Interviewer: The target is the archaeal UPF0147 protein AUJ17_00585.

Target sequence: MADRIKNVIELMSTLEEDTSIPKNIRKAINEAKARMTEEGDIKVRTSNAVYLLDSVSEDINMPTHARTQIWTILSELETIREE

Starting nanobody: QVQLVETGGGLVQPGGSLRLSCTASGFTVSKVYMRWVRQAPGKGLEWLSGIFRGGGGTTYADSVKGRFTISRDNAKNTLYLQMNSLQPDDTAVYFCAALGIFPLPGRYPGEVIDYWGQGTQVTVSS

Predicted complex (target, then binder):
């Protein structure tokens, strides 16, 4: 569990630093990461993170590689939610 | 109001196929993140597949990739899970779930809610 959370935060951090990704998308990734680093119920935190990532998943300006990485991150978040 | 109803479960032989349906009321399936999760007897929940709002990009757990397909029919407001090559280990209660903002009484406006259906039983057995 803790290792999985650490790994997903690292994936998000990598995307935050990728300047090929538009700023609005990187901001949403940063906000999702913030949800994962907050205190509180892990199910609530992961749900909010998933919602934020889904909210930008349709962005036409998202590069294909970023889209793939966001899908990977969502898969990891779903596993964390289910424990 | 807001409701998710799973149907299409049943008994199937190993190697067989089933298609599960999840019909939504009170919200539009294309405007929220939808997913399938299962719970095998005596085990925890296992996320299987998700479909993003709008354009409908899809993701799958490794355990079902290549065998299961998630899809959505916006005209029927229905989510599907096509399950092929079923094995006894796929025996479980299958749930659909929606994550988003819903018009539910007693909730803070704009609150993100994770809403679940009641589940449908799939049994894979000789």
């Amino acid at each position: 569990m803790a290792d999985r959370i650490k790994n997903v935060i690292e994936l998000m951090s990598t995307l935050e630093e990728d300047t090929s990704i538009p700023k609005n998308i990187r901001k949403a990734i940063n906000e999702a990461k913030a949800r994962m680093t907050e205190e509180g119920d892990i199910k609530v935190r992961t749900s909010n993170a998933v919602y934020l990532l889904d909210s930008v998943s349709e962005d036409i300006n998202m590069p294909t590689h970023a889209r793939t990485q966001i899908w990977t991150i969502l898969s990891e978040l779903e596993t964390i939610r289910e424990e | 109001q807001v409701q998710l109803v799973e149907t299409g479960g049943g008994l199937v032989q190993p190697g067989g196929s089933l298609r599960l349906s999840c019909t939504a009321s009170g919200f539009t399936v294309s405007k929220v993140y939808m997913r399938w999760v299962r719970q095998a007897p005596g085990k925890g929940l296992e996320w299987l597949s998700g479909i993003f709002r709008g354009g409908g990009g899809t993701t799958y757990a490794d355990s079902v990739k290549g065998r299961f397909t998630i899809s959505r029919d916006n005209a029927k407001n229905t989510l599907y899970l096509q399950m092929n090559s079923l094995q006894p280990d796929d025996t479980a209660v299958y749930f659909c779930a929606a994550l988003g903002i819903f018009p539910l009484p007693g909730r803070y406006p704009g609150e993100v809610i994770d809403y679940w259906g009641q589940g449908t039983q799939v049994t894979v057995s000789s």

Designer: Every structure and binding effect discussed here is computed, not measured.

Interviewer: Numbering sequentially along each chain, the first design is R35Y+I101V. In the binder, R35 of CDR1 forms a salt bridge with target E78, near the like charge of R81, and I101 of CDR3 rests on target Y51. What happens?

Designer: Computed binding goes down sharply, and the nanobody has no reliable placement. Tyrosine cannot form that salt bridge, which may explain the loss, though the shorter valine could contribute.

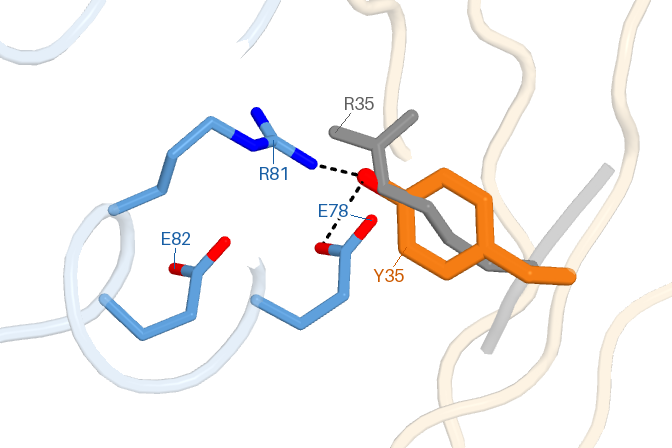
Binder swap R35Y beside target E78, R81 and E82, with the old side chain gray, the new one orange and target residues blue. The close-ups each come from a single predicted structure, whose polar contacts are dashed; the text follows the consensus of the predictions, so the two can differ.

Interviewer: What about Y33F+V112L? Binder Y33 lies against target V50, D54 and E78, hydrogen bonding to E78, while binder V112 touches target Y51.

Designer: The pair is predicted to bind worse than the baseline, which is still the starting design. Its contacts are uncertain, but phenylalanine lacks the hydroxyl for that hydrogen bond, a plausible cost.

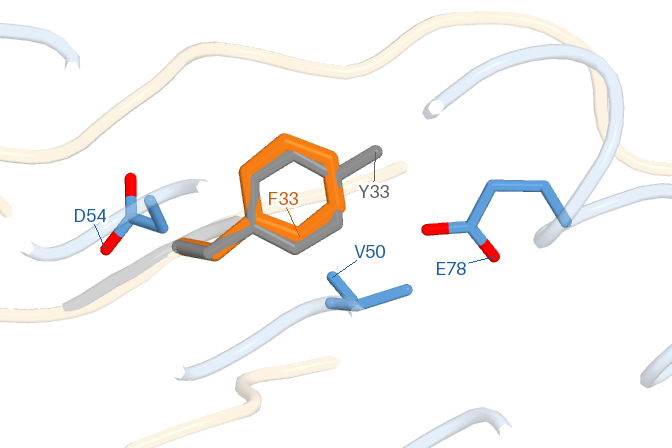
Y33F, overlaid on the baseline pose, with target V50, D54 and E78.

Interviewer: In V29I+I101R, binder V29 has no steady partner, and I101 is a contact for target Y51. How does it fare?

Designer: Predicted affinity is lower, with no dependable binding geometry. A charged arginine may cover the aromatic ring less well than isoleucine, although the swap at 29 could also affect CDR1.

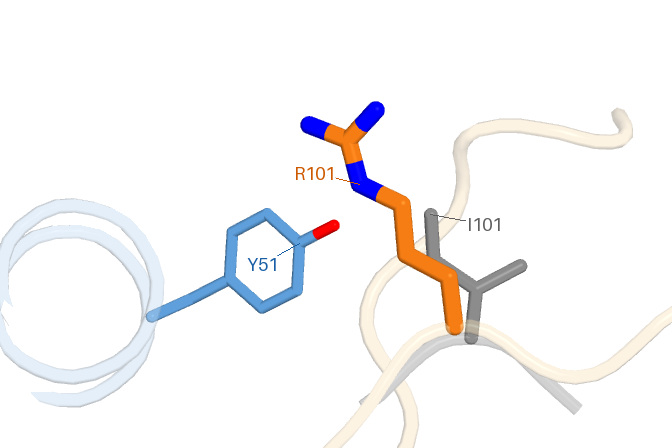
I101R next to target Y51.

Interviewer: And I101R+V112A, where both original side chains lean on target Y51?

Designer: It is inferior by the score. The interface is unresolved, so I can only infer that Y51 loses useful hydrophobic cover. Both designs containing I101R fall behind, but neither isolates it.

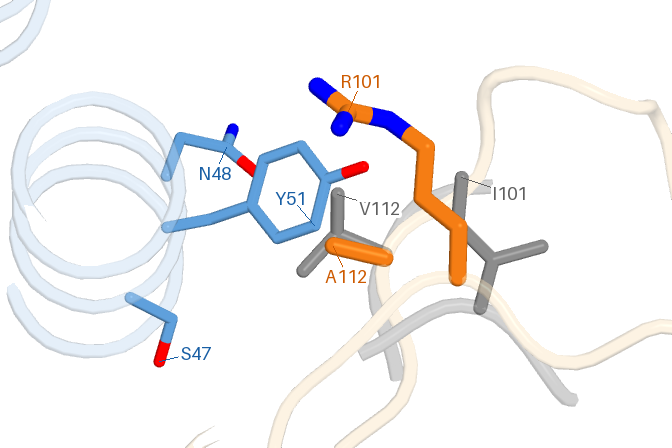
I101R+V112A, overlaid on the baseline pose, with target S47, N48 and Y51.

Interviewer: Y33K+R53S replaces the tyrosine bonded to target E78, along with R53 in CDR2. That arginine touches target S55 and holds D54 through a salt bridge and a backbone hydrogen bond. What follows?

Designer: The swaps are predicted to be harmful, and no clear arrangement emerges. Lysine might seem suited to this acidic patch, but it gives up the ring, and serine gives up the charge pairing with D54.

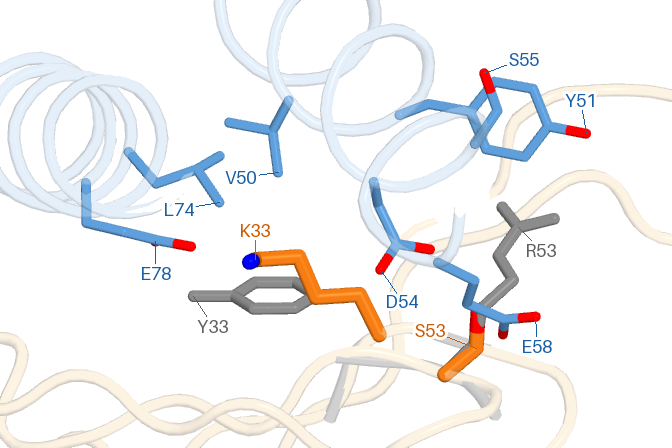
Y33K+R53S, overlaid on the baseline pose, with target residues including V50, D54, S55 and E78.

Interviewer: What does R35P+G57I do? Binder R35 pairs with target E78, and binder G57 only grazes target W71.

Designer: Predicted affinity is far lower, and the placement is doubtful. Proline removes the charge and may distort the strand, while isoleucine could restrict CDR2.

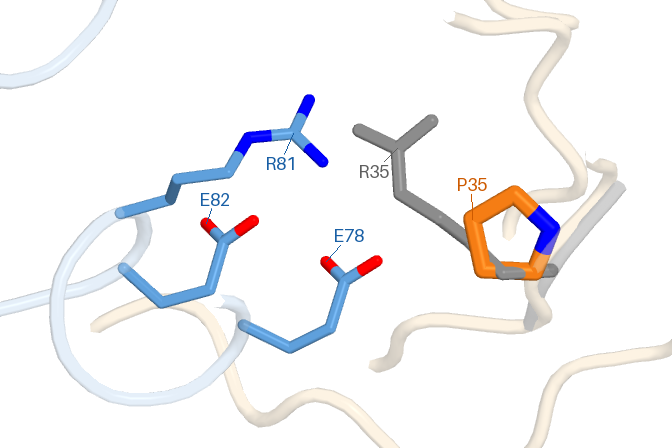
R35P, overlaid on the baseline pose, with target E78, R81 and E82.

Interviewer: R35L+T59V changes the same arginine, plus binder T59, which sits against target W71. The result?

Designer: It is predicted to bind much worse, without a trustworthy pose. Tyrosine, proline and leucine at 35 all accompany large losses, pointing to the E78 salt bridge, though each comes with a second swap.

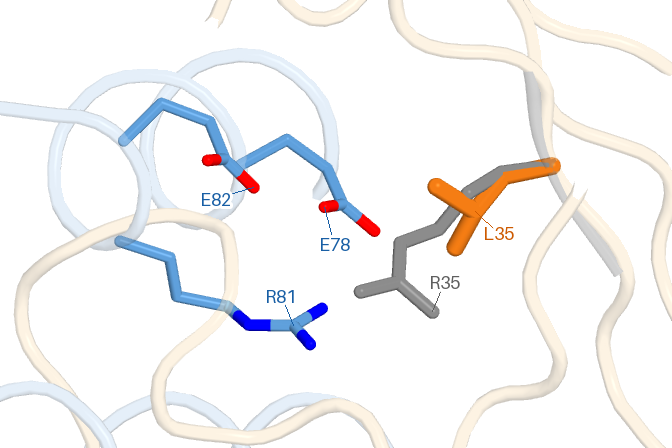
R35L, overlaid on the baseline pose, with target E78, R81 and E82.

Interviewer: Take V32F+V112A. Binder V32 brushes target D54, and V112 meets target Y51.

Designer: Computed binding goes down. The new contacts cannot be read reliably, but alanine may be too short to reach Y51, or phenylalanine may crowd CDR1.

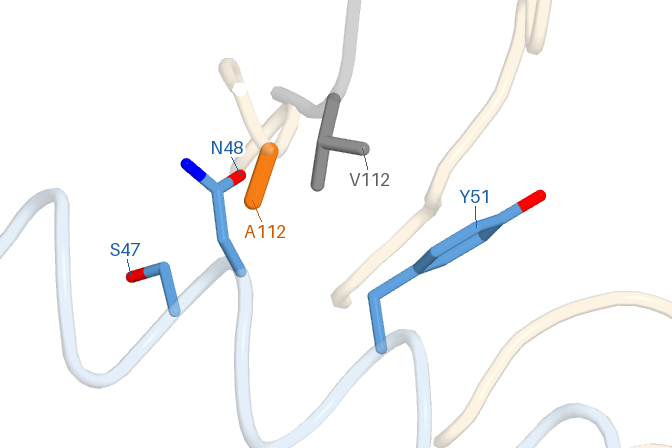
V112A, overlaid on the baseline pose, with target S47, N48 and Y51.

Interviewer: How about F52Y+G100D? Binder F52 in CDR2 sits among target D54, S57, W71 and L74, and binder G100 skims target Y51.

Designer: This design is inferior by the score, and its position is unsettled. The added hydroxyl may fit poorly in that partly hydrophobic site, or aspartate may disturb CDR3.

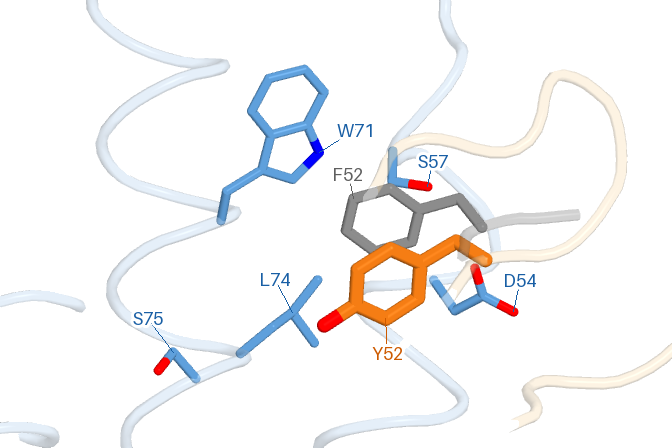
F52Y among target D54, S57, W71, L74 and S75.

Interviewer: F52L+P103D changes that same phenylalanine, plus P103 in CDR3, which has no lasting target contact. What is predicted?

Designer: Computed binding goes up sharply, and this becomes the baseline. Binder L52 keeps only target S57 and L74, while binder G56 gains a backbone hydrogen bond to target W71 and binder R35 a salt bridge to target E82. The smaller leucine may let CDR2 settle closer. D103 makes no steady contact but could matter through loop shape, so neither swap gets sole credit.

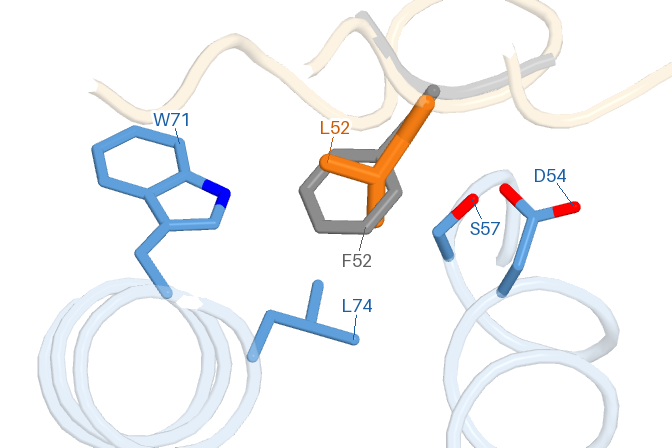
F52L with target D54, S57, W71 and L74.

Interviewer: On that baseline comes Y108S+I113T. Neither CDR3 residue touches the target consistently. Does anything change?

Designer: Predicted affinity is higher, so both swaps join the baseline. The new residues have no regular partners either, and the contacts do not explain the gain.

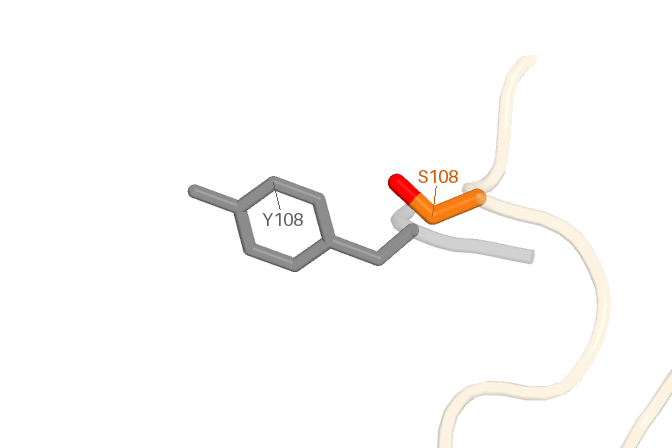
Y108S, with no target residue near enough to draw.

Interviewer: Next is L52Q+G55Y. Binder L52 touches target S57 and L74, while binder G55 lightly meets target E58 and R67.

Designer: It is far inferior by the score. Q52 keeps those partners, adds target D54 and hydrogen bonds to target W71, but binder G56 loses its bond to W71. Y55 makes only glancing contacts. Either swap may shift the loop at a cost the new bond cannot repay.

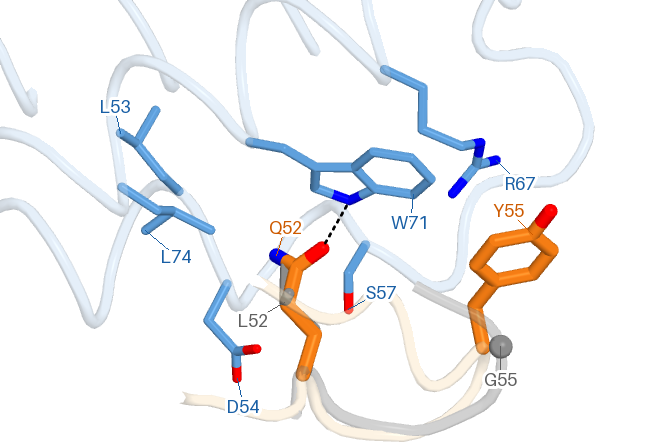
L52Q+G55Y with target residues including D54, S57, R67, W71 and L74.

Interviewer: And Y33M+D114E? Binder Y33 contacts target V50, D54 and E78, and D114 in CDR3 forms a salt bridge with target R81.

Designer: Together they are predicted to be very harmful, leaving the binding mode unclear. Methionine has neither ring nor hydroxyl, and glutamate keeps the charge but may overreach. Either could be responsible.

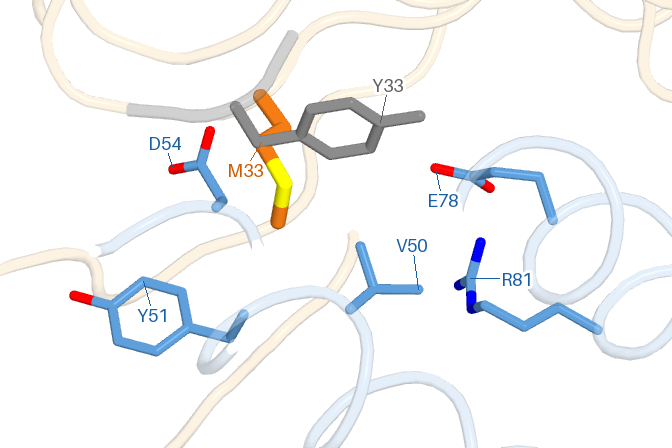
Y33M with target V50, Y51, D54, E78 and R81.

Interviewer: L52H+G55L again replaces the leucine on target S57 and L74 and the glycine near target E58 and R67. How does it compare?

Designer: Predicted affinity is much lower. H52 hydrogen bonds to target D54 and touches L74, and L55 takes up target E58 as binder R53 leaves it. R53 also gains hydrogen bonds to target Y51, and binder V37 reaches target E82. Yet the bond from binder G56 to target W71 disappears again, suggesting a less favorable seating despite the added contacts.

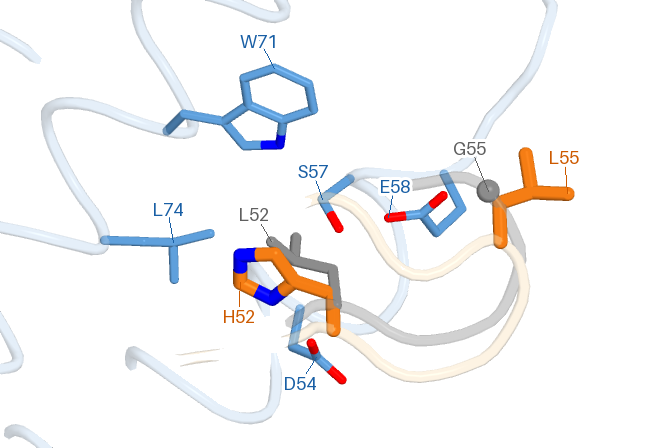
L52H+G55L with target D54, S57, E58, W71 and L74.

Interviewer: What of V32F+V112P, replacing the valine at the edge of target D54 and the one against target Y51?

Designer: Computed binding goes down a long way. F32 has no stable target contact, while P112 touches target N48 and Y51. Proline may strain CDR3, or the bulky F32, present in an earlier losing design, may displace CDR1.

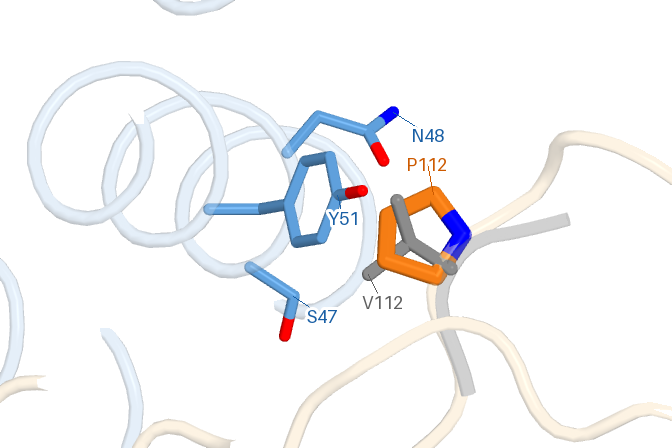
V112P with target S47, N48 and Y51.

Interviewer: Consider T59F+L99Q. Binder T59 rests on target W71, and L99 in CDR3 on target S47 and V50.

Designer: That design is predicted to bind worse. F59 moves to target L74 and S75, and Q99 hydrogen bonds to target R81 and the S47 backbone. Binder L52 gains target D54, while binder R35 stops leaning on R81. The polar bonds probably fail to replace the packing at V50 and W71.

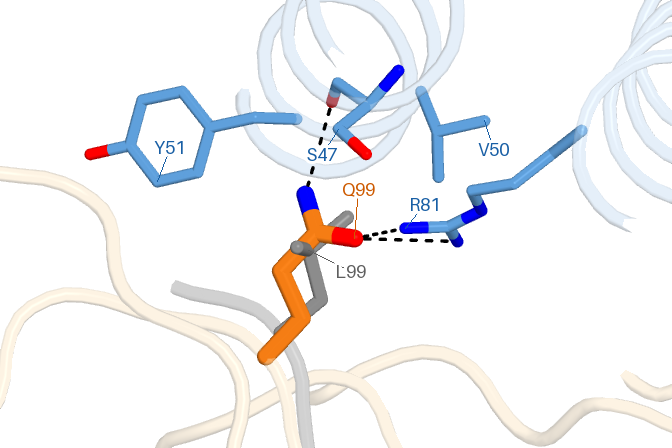
L99Q with target S47, V50, Y51 and R81.

Interviewer: And L52P+G56N? Binder L52 contacts target S57 and L74, and the backbone of binder G56 bonds to target W71.

Designer: By the score, it is greatly inferior. P52 only skims target D54 and S57, and N56 grazes W71 without the bond. Adding proline and removing glycine both alter backbone preferences, so CDR2 may lose its fit.

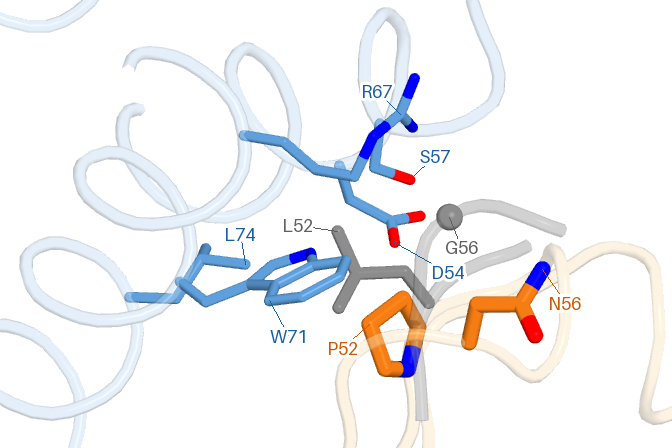
L52P+G56N with target D54, S57, R67, W71 and L74.

Interviewer: Which design is best overall?

Designer: The one carrying F52L+P103D+Y108S+I113T, which is predicted to bind far better than the start and has a confidently modelled interface.

Final sequence: QVQLVETGGGLVQPGGSLRLSCTASGFTVSKVYMRWVRQAPGKGLEWLSGILRGGGGTTYADSVKGRFTISRDNAKNTLYLQMNSLQPDDTAVYFCAALGIFDLPGRSPGEVTDYWGQGTQVTVSS

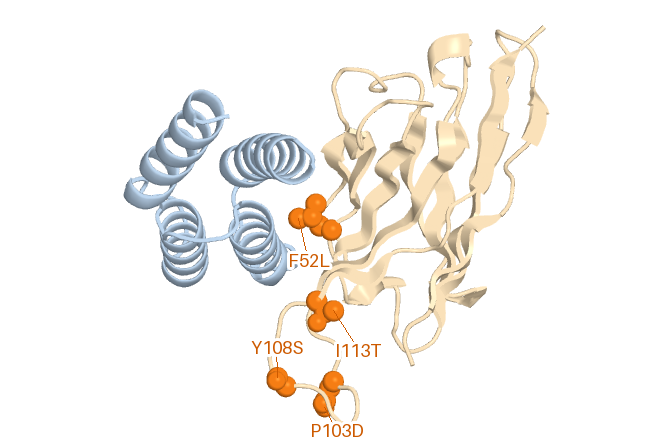
The final complex, with the target pale blue, the binder pale orange and side chains that differ from the start as orange spheres.

Interviewer: What does this target want from a binder?

Designer: With swaps always paired, single positions remain inferences. The predictions favor matched charges on the target's helical face: binder R35 at target E78, R53 at target D54 and D114 at target R81. They favor tyrosine at binder 33, offering both a ring and a bond to E78. Aliphatic side chains suit binder 99, against target V50, and 101 and 112, against target Y51. Framework L45, W47 and W116 also make contact but are untested.

In CDR2, the predictions favor leucine at 52, threonine at 59 and glycines at 55 and 56, preserving the backbone bond to target W71. They disfavor removing R35 or Y33, putting polar residues or proline at 52, adding bulk at 32 or 55, and trading hydrophobic packing for extra hydrogen bonds.